Student: What surface of the target does this minibinder cover?

Tutor: It covers several strands and neighbouring loops of a DUF4177 domain-containing protein from Flavobacteriales, a surface mixing positive charges with exposed aromatic rings. All structures and outcomes here are computed predictions, judged at the interface, rather than measurements.

Student: The target sequence is: MKRKITSIVIAGFFMLLNNVNAQHVFVNETDINELPINFCELRVTAAILSLTKVKVYVDYGQKWSFKRQNIMTDDKKVVRFNSSIDALNFMNDNGWEYVEQTLQNNGDGNVTYKYLMKRKNE

The starting binder, our first reference, is: SEEAEELREAQEELAFIVTFELDDIAKINPDEFSPDKLKEFLEMRREVEEEAERNIAIIERLQ

Predicted structure:
Amino acid sequence: MKRKITSIVIAGFFMLLNNVNAQHVFVNETDINELPINFCELRVTAAILSLTKVKVYVDYGQKWSFKRQNIMTDDKKVVRFNSSIDALNFMNDNGWEYVEQTLQNNGDGNVTYKYLMKRKNE
Amino acid sequence: SEEAEELREAQEELAFIVTFELDDIAKINPDEFSPDKLKEFLEMRREVEEEAERNIAIIERLQ
């Protein structure tokens, strides 16, 4: 049996290149990058006084429920973001571009920013 | 140390849960909920409370 070392190196190189482009946004158990949708909304809440992290809720058009809608790692751990910008950079790195921001003051000392996101390459 | 970092992480997560999740739950009035909606709310509340209790247990063990 003859082996072509050059063919193995080329195939291995292509496999490495293909792995660089995997993009996922998990909202709980759902990878929203696999859904036939073009928009989602991030709702980011910051506490004014004491926390190093913000609360992030994702609306991708799912039926409303009390279930928290957290961005997760692929091993099912909640991702905590430092700020709205941290969350926006994460979304941008994973196939979603920022469109528009709106502000909602909840009247309880917390502020919620809503970010409309659009799937890239629409 | 590994234990000091575990303690710090539990304290931060507990602060997050209290500040955002438990506070939000306390604002919800379930009196008018349908049975299905009430069940869903109570399940979410229980999950949040259990997450808080797990972090409290870590803090108590390590402090």

I'm tempted to drop the binder variant with Ile28→Arg, Phe33→Leu, Lys37→Arg and Phe41→Arg. Would I miss a better design?

Tutor: No, predicted binding falls sharply, with no reliable pose. All four original side chains lie against target Phe66. Surrounding that ring with arginines probably spoils a hydrophobic cluster, though no single substitution can be blamed.

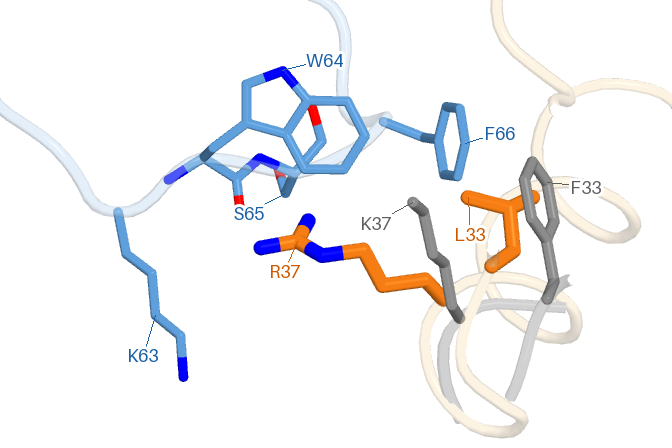
Lys37→Arg and Phe33→Leu on the reference pose near target Trp64 and Phe66, with old side chains gray, new ones orange and target residues blue. Dashes in these pictures mark polar contacts in a single prediction; the discussion ignores those that don't recur across predictions.

Student: What would you anticipate from Asp23→Arg?

Tutor: A predicted improvement. On the binder's first helix, Asp23 sits near target Asp108, another negative charge. Arginine removes that likely repulsion and hydrogen-bonds to target Asn110. This becomes the reference.

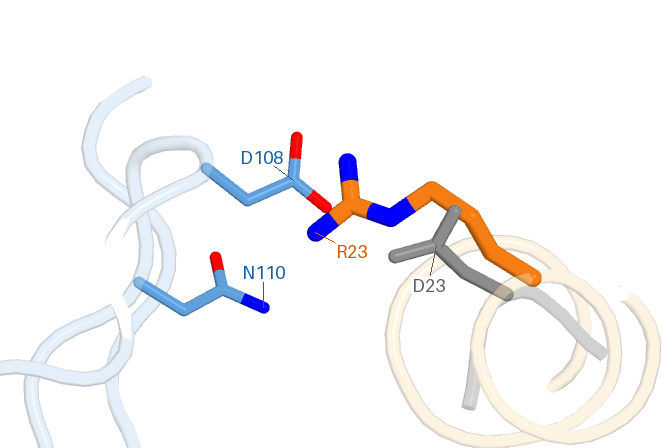
Asp23→Arg beside target Asp108 and Asn110.

Student: Is binding lost with Glu51→Asp?

Tutor: No, predicted binding improves, and the substitution is carried forward. Either acid on the second helix forms a salt bridge with target Arg68. Binder Lys27 gains packing against target Asp108, while contacts with target Leu51 and Val54 are lost, so the contacts don't clearly explain the gain.

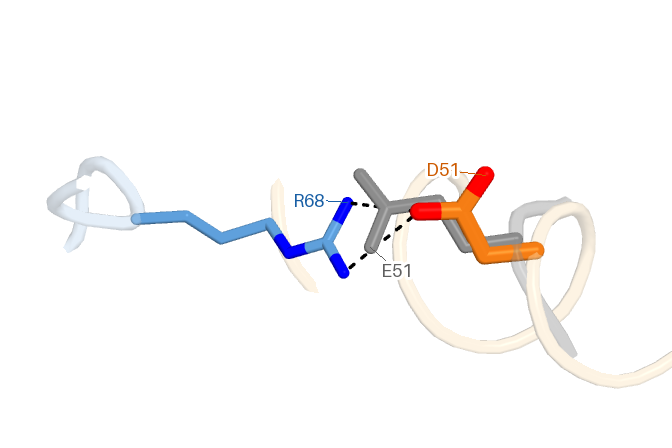
Glu51→Asp beside target Arg68.

Student: Is combining Glu13→Lys, Phe20→Ser, Glu21→Ala and Glu40→Pro favourable?

Tutor: No, it is predicted to be very unfavourable, leaving no dependable pose. This step removes the acids paired with target Arg80 and Arg68, strips a ring off the target's strands, and puts proline in a helix. Any of these could contribute.

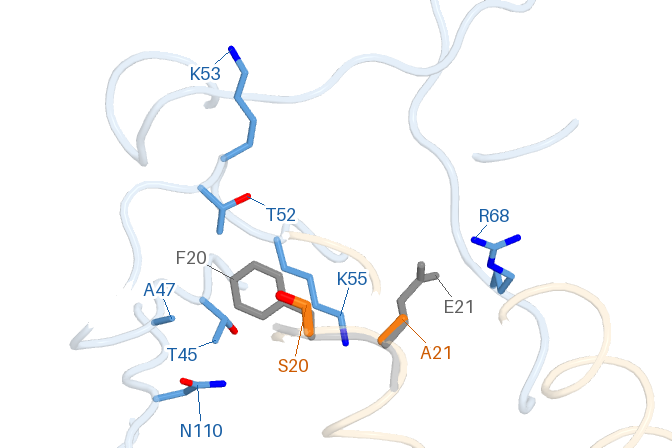
Phe20→Ser and Glu21→Ala on the reference pose near target Ala47, Lys55 and Arg68.

Student: Does Ala15→Gln do anything at all?

Tutor: Yes, it greatly weakens predicted binding. Alanine only grazes target Thr52, whereas glutamine rests against target Leu51. Other contacts appear too, but binder Arg23 loses its hydrogen bond to target Asn110. Perhaps the longer side chain shifts the binder's seating.

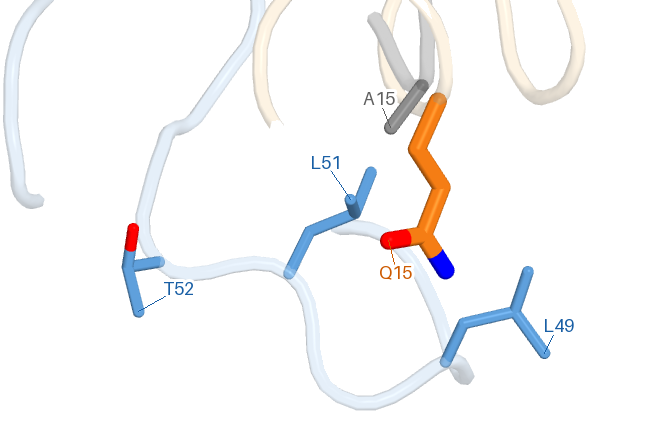
Ala15→Gln near target Leu49, Leu51 and Thr52.

Student: Is Lys37→Phe likely to hurt?

Tutor: Yes, predicted binding declines. The ring touches target Trp64 as well as Phe66, but binder Glu40 loses its contact with target Ser65 and its hydrogen bond to the Phe66 backbone. That may outweigh the added packing.

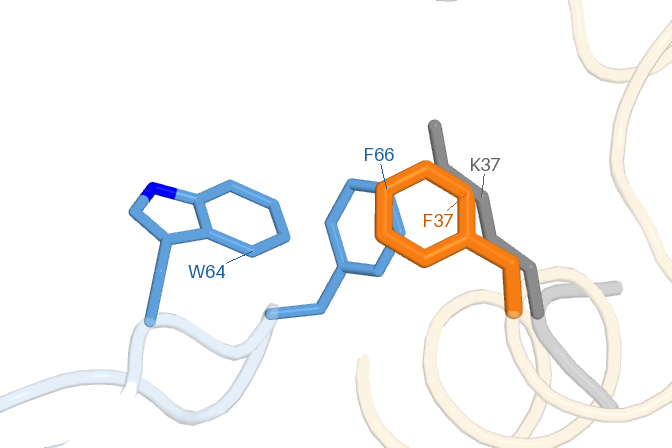
Lys37→Phe beside target Trp64 and Phe66.

Student: Would I miss anything by dropping the variant with Glu12→Val, Glu21→Asn, Asp24→Asn and Phe41→Tyr?

Tutor: No, it is predicted to be far worse, and its placement is uncertain. Neutral asparagines cannot keep the salt bridges to target Arg68 and Lys55, and tyrosine brings a hydroxyl to the packing around target Phe66. Their separate effects are unknown.

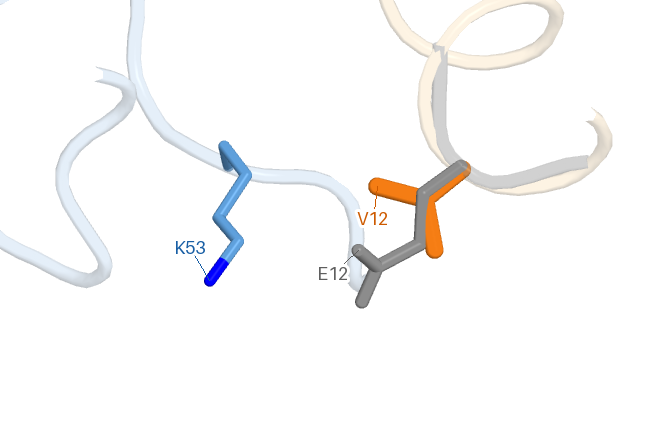
Glu12→Val on the reference pose near target Lys53.

Student: What would you expect from Glu12→Phe, Phe33→Tyr, Glu40→Asp and Phe41→Leu?

Tutor: A large predicted decline, without a convincing pose. Binder positions 33, 40 and 41 all meet target Phe66, so even conservative substitutions may together disturb that fit.

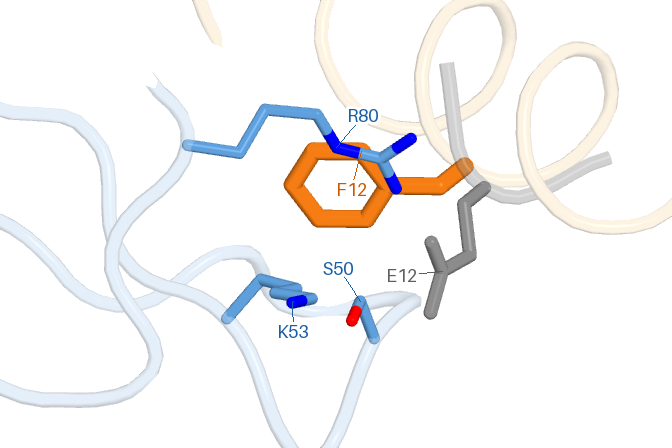
Glu12→Phe near target Ser50, Lys53 and Arg80.

Student: Is binding lost with Thr19→Ser?

Tutor: No, predicted binding is about the same, and the reference stays. Serine gives up threonine's contact with target Thr52, and binder Phe16 leaves target Lys53. Those contacts appear to matter little here.

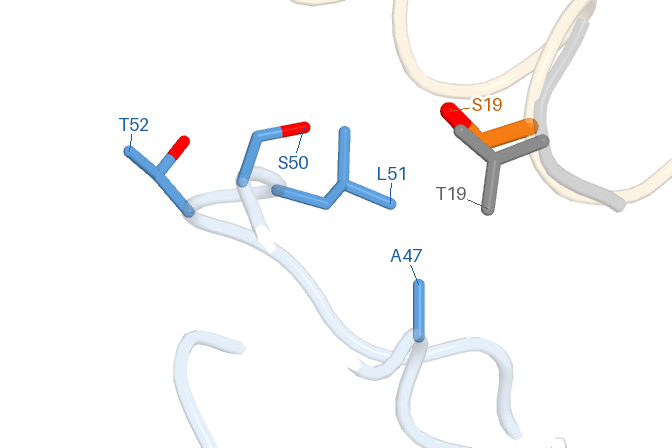
Thr19→Ser near target Leu51 and Thr52.

Student: Are Phe16→Glu, Glu40→Met, Met44→Val and Glu47→Trp favourable together?

Tutor: No, the prediction is much worse, with no settled pose. The binder gives up the ring lying against target Lys53, Lys55 and Arg80, and alters two neighbours of target Phe66, so both patches may suffer.

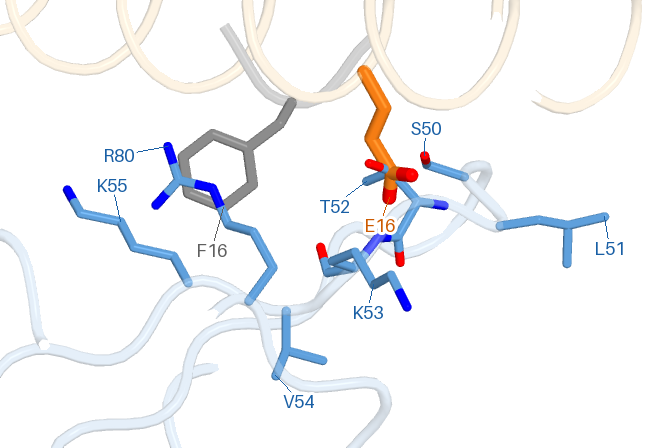
Phe16→Glu on the reference pose near target Lys53, Lys55 and Arg80.

Student: Do Phe16→Tyr, Phe20→Tyr, Ile28→Val and Phe33→Leu change anything?

Tutor: Yes, they strengthen predicted binding, and all four enter the reference. Both tyrosines keep the earlier ring packing and add hydrogen bonds: Tyr16 to target Arg80, and Tyr20 to the backbone of target Ala47 and Lys53. In the binder's loop, Val28 and Leu33 still touch target Phe66, while binder Lys37 gains a hydrogen bond to the backbone of target Trp64. The hydroxyls are a plausible cause, but this step doesn't isolate them.

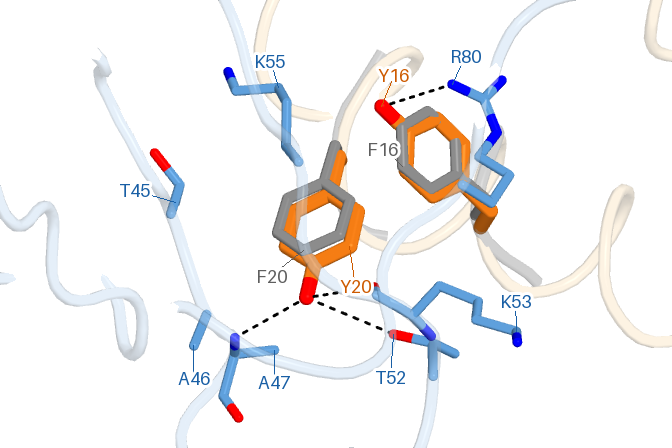
Phe16→Tyr and Phe20→Tyr near target Ala47, Lys53 and Arg80.

Student: Is Glu13→Trp likely to hurt the interaction?

Tutor: Yes, it is predicted to hurt badly. Tryptophan lies against target Val78 and Arg80 but cannot replace the salt bridge, and binder Tyr16 also loses its hold on Arg80. Charge seems more useful here than bulk.

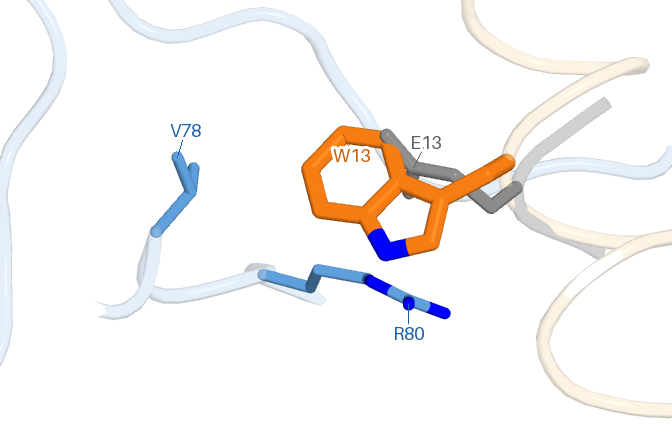
Glu13→Trp beside target Val78 and Arg80.

Student: Would dropping Tyr16→His mean missing a better binder?

Tutor: No, predicted binding drops steeply, and this substitution alone leaves no reliable pose. The smaller, more polar ring probably cannot reproduce tyrosine's packing across target Lys53, Lys55 and Arg80.

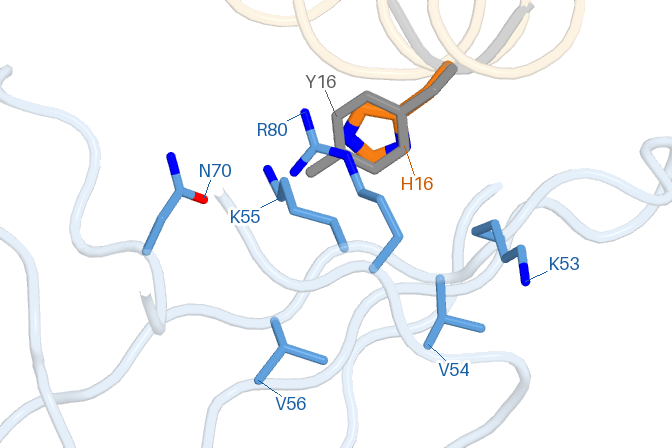
Tyr16→His on the reference pose near target Lys53, Lys55 and Arg80.

Student: What would you anticipate from Leu22→Met?

Tutor: Essentially no predicted change, so the reference keeps leucine. Neither side chain makes lasting contact with the target.

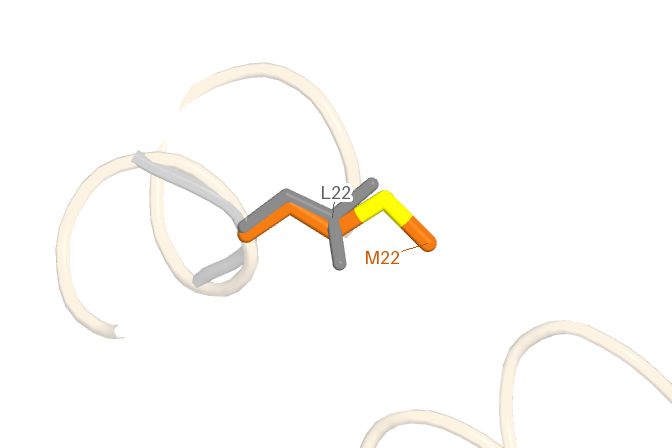
Leu22→Met, with no target residue close enough to draw.

Student: Is binding lost with Glu13→Tyr, Lys37→Ala, Glu40→Phe and Val48→His?

Tutor: Yes, predicted binding is far weaker, and the pose is unresolved. The original residues pair with target Arg80, hydrogen-bond to the backbone of target Trp64 and Phe66, and touch target Arg68. Losing Glu13 is one suspect among several.

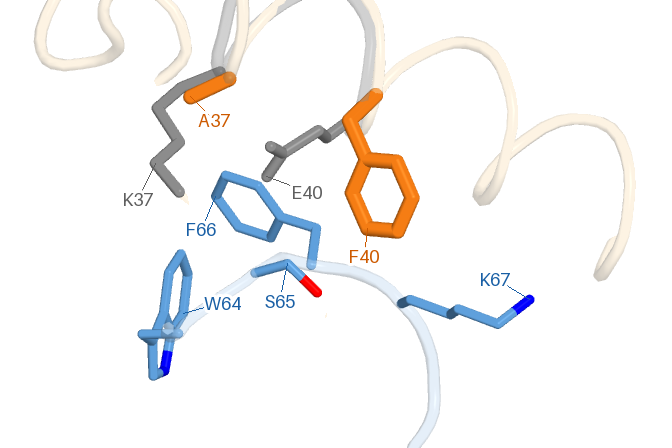
Glu40→Phe and Lys37→Ala on the reference pose near target Trp64, Ser65 and Phe66.

Student: Is the combination of Glu13→Asp, Tyr16→His, Asp24→Glu and Lys27→Leu favourable?

Tutor: No, it is modelled as far worse, with no trustworthy placement. Histidine at 16 is already damaging alone. The substitutions also change the reach of two salt-bridging acids and remove the charge paired with target Asp108.

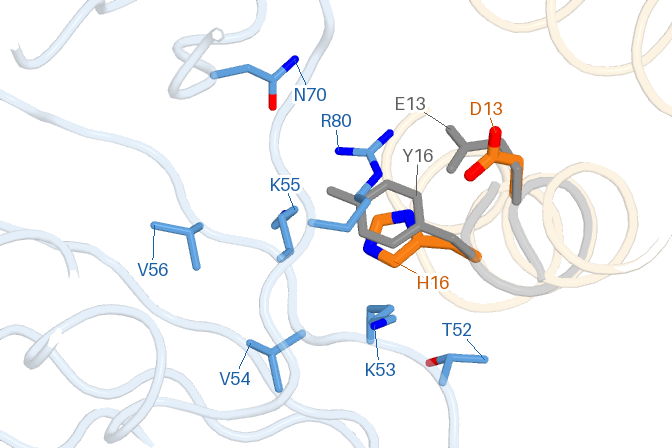
Tyr16→His and Glu13→Asp on the reference pose near target Lys55 and Arg80.

Student: Do Tyr16→Arg, Lys37→Ile, Glu40→Leu and Glu47→Tyr affect binding?

Tutor: Yes, they greatly weaken predicted binding, and no clear pose emerges. Arginine would face a positive patch, the aliphatic side chains cannot hydrogen-bond to the target's loop, and binder Glu47's salt bridge to target Arg68 is removed. All could play a part.

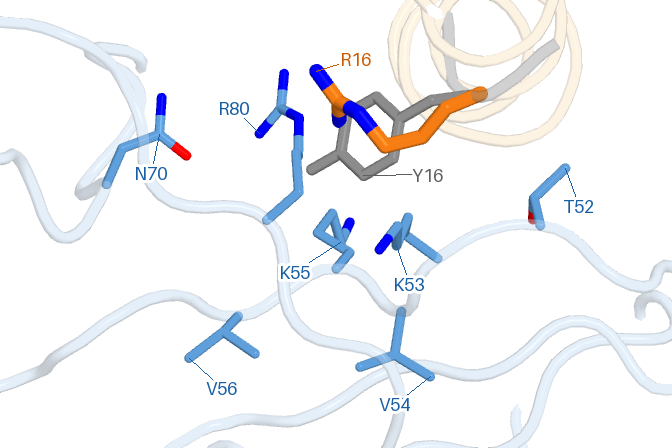
Tyr16→Arg on the reference pose near target Lys53, Lys55 and Arg80.

Student: Are Tyr16→Thr, Arg23→Glu, Leu33→Val and Met44→Gly likely to hurt?

Tutor: Yes, the predicted loss is large, with no credible pose. Possible causes include losing the ring at 16, returning an acid beside target Asp108, and thinning the packing around target Phe66.

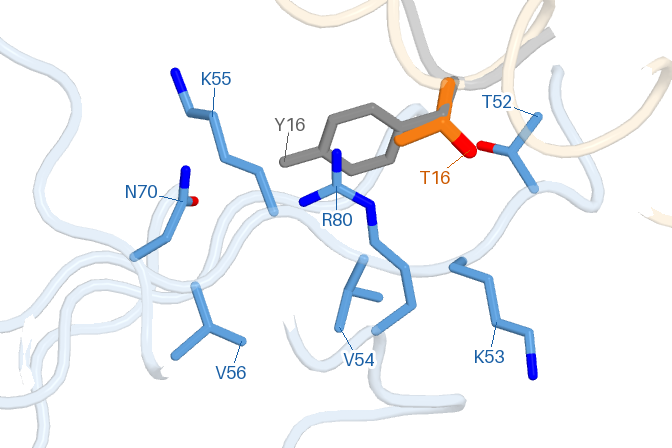
Tyr16→Thr on the reference pose near target Lys53, Lys55 and Arg80.

Student: I'm tempted to drop Tyr20→Met. Would I miss a better binder?

Tutor: No, predicted binding declines. Methionine still covers target Thr45, Ala46, Ala47 and Lys55, with a backbone hydrogen bond to Lys55. However, it lacks tyrosine's hydrogen bonds to the Ala47 and Lys53 backbone and its contacts with target Thr52 and Val54. Binder Tyr16 also loses its hydrogen bond to target Arg80. A flexible hydrophobic chain seems only a partial replacement.

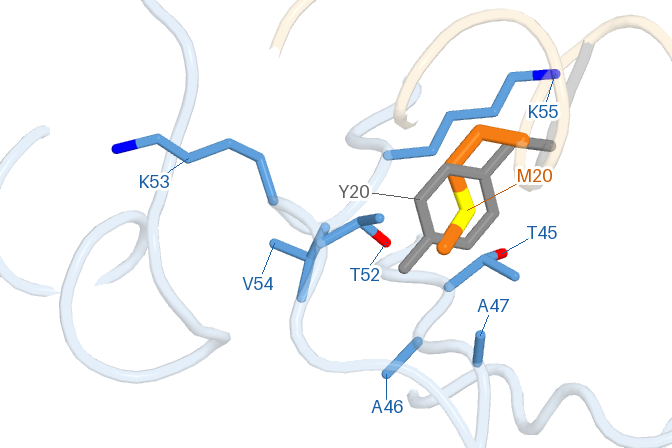
Tyr20→Met near target Thr45, Ala47, Lys53 and Lys55.

Student: Which design is best overall?

Tutor: The one carrying Phe16→Tyr, Phe20→Tyr, Asp23→Arg, Ile28→Val, Phe33→Leu and Glu51→Asp. It is predicted to be far better than the start, with a confidently modelled interface.

Its sequence is: SEEAEELREAQEELAYIVTYELRDIAKVNPDELSPDKLKEFLEMRREVEEDAERNIAIIERLQ

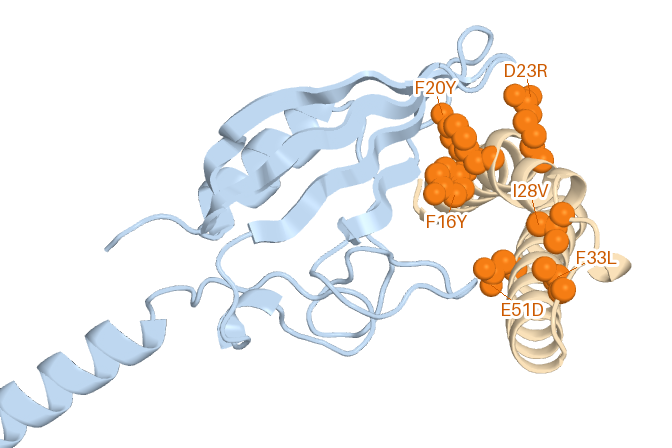
The whole final complex, with the target pale blue, the binder pale orange and side chains that differ from the start as orange spheres.

Student: So what does this target want from a binder?

Tutor: On the first helix, the predictions favour tyrosines at 16 and 20, combining ring packing around target Lys55 with hydrogen bonds. They also favour complementary charges: Glu13 facing target Arg80, Arg23 near target Asp108 and Asn110, and Asp51 facing target Arg68.

The best design also pairs binder Glu21 and Glu47 with target Arg68, Asp24 with target Lys55, and Lys27 with target Asp108. It surrounds target Phe66 with hydrophobic Val28, Leu33, Phe41 and Met44. These positions change only in groups, so their individual importance is less certain. Binder Lys37 and Glu40 hold the target's loop through its backbone, while positions 19 and 22 tolerate conservative substitutions.

The predictions argue against glutamine in place of small Ala15, tryptophan at 13, histidine at 16, methionine at 20, phenylalanine at 37, an acid at 23, and probably arginines crowded around target Phe66. Added packing seems a poor trade when it displaces an existing salt bridge or hydrogen bond.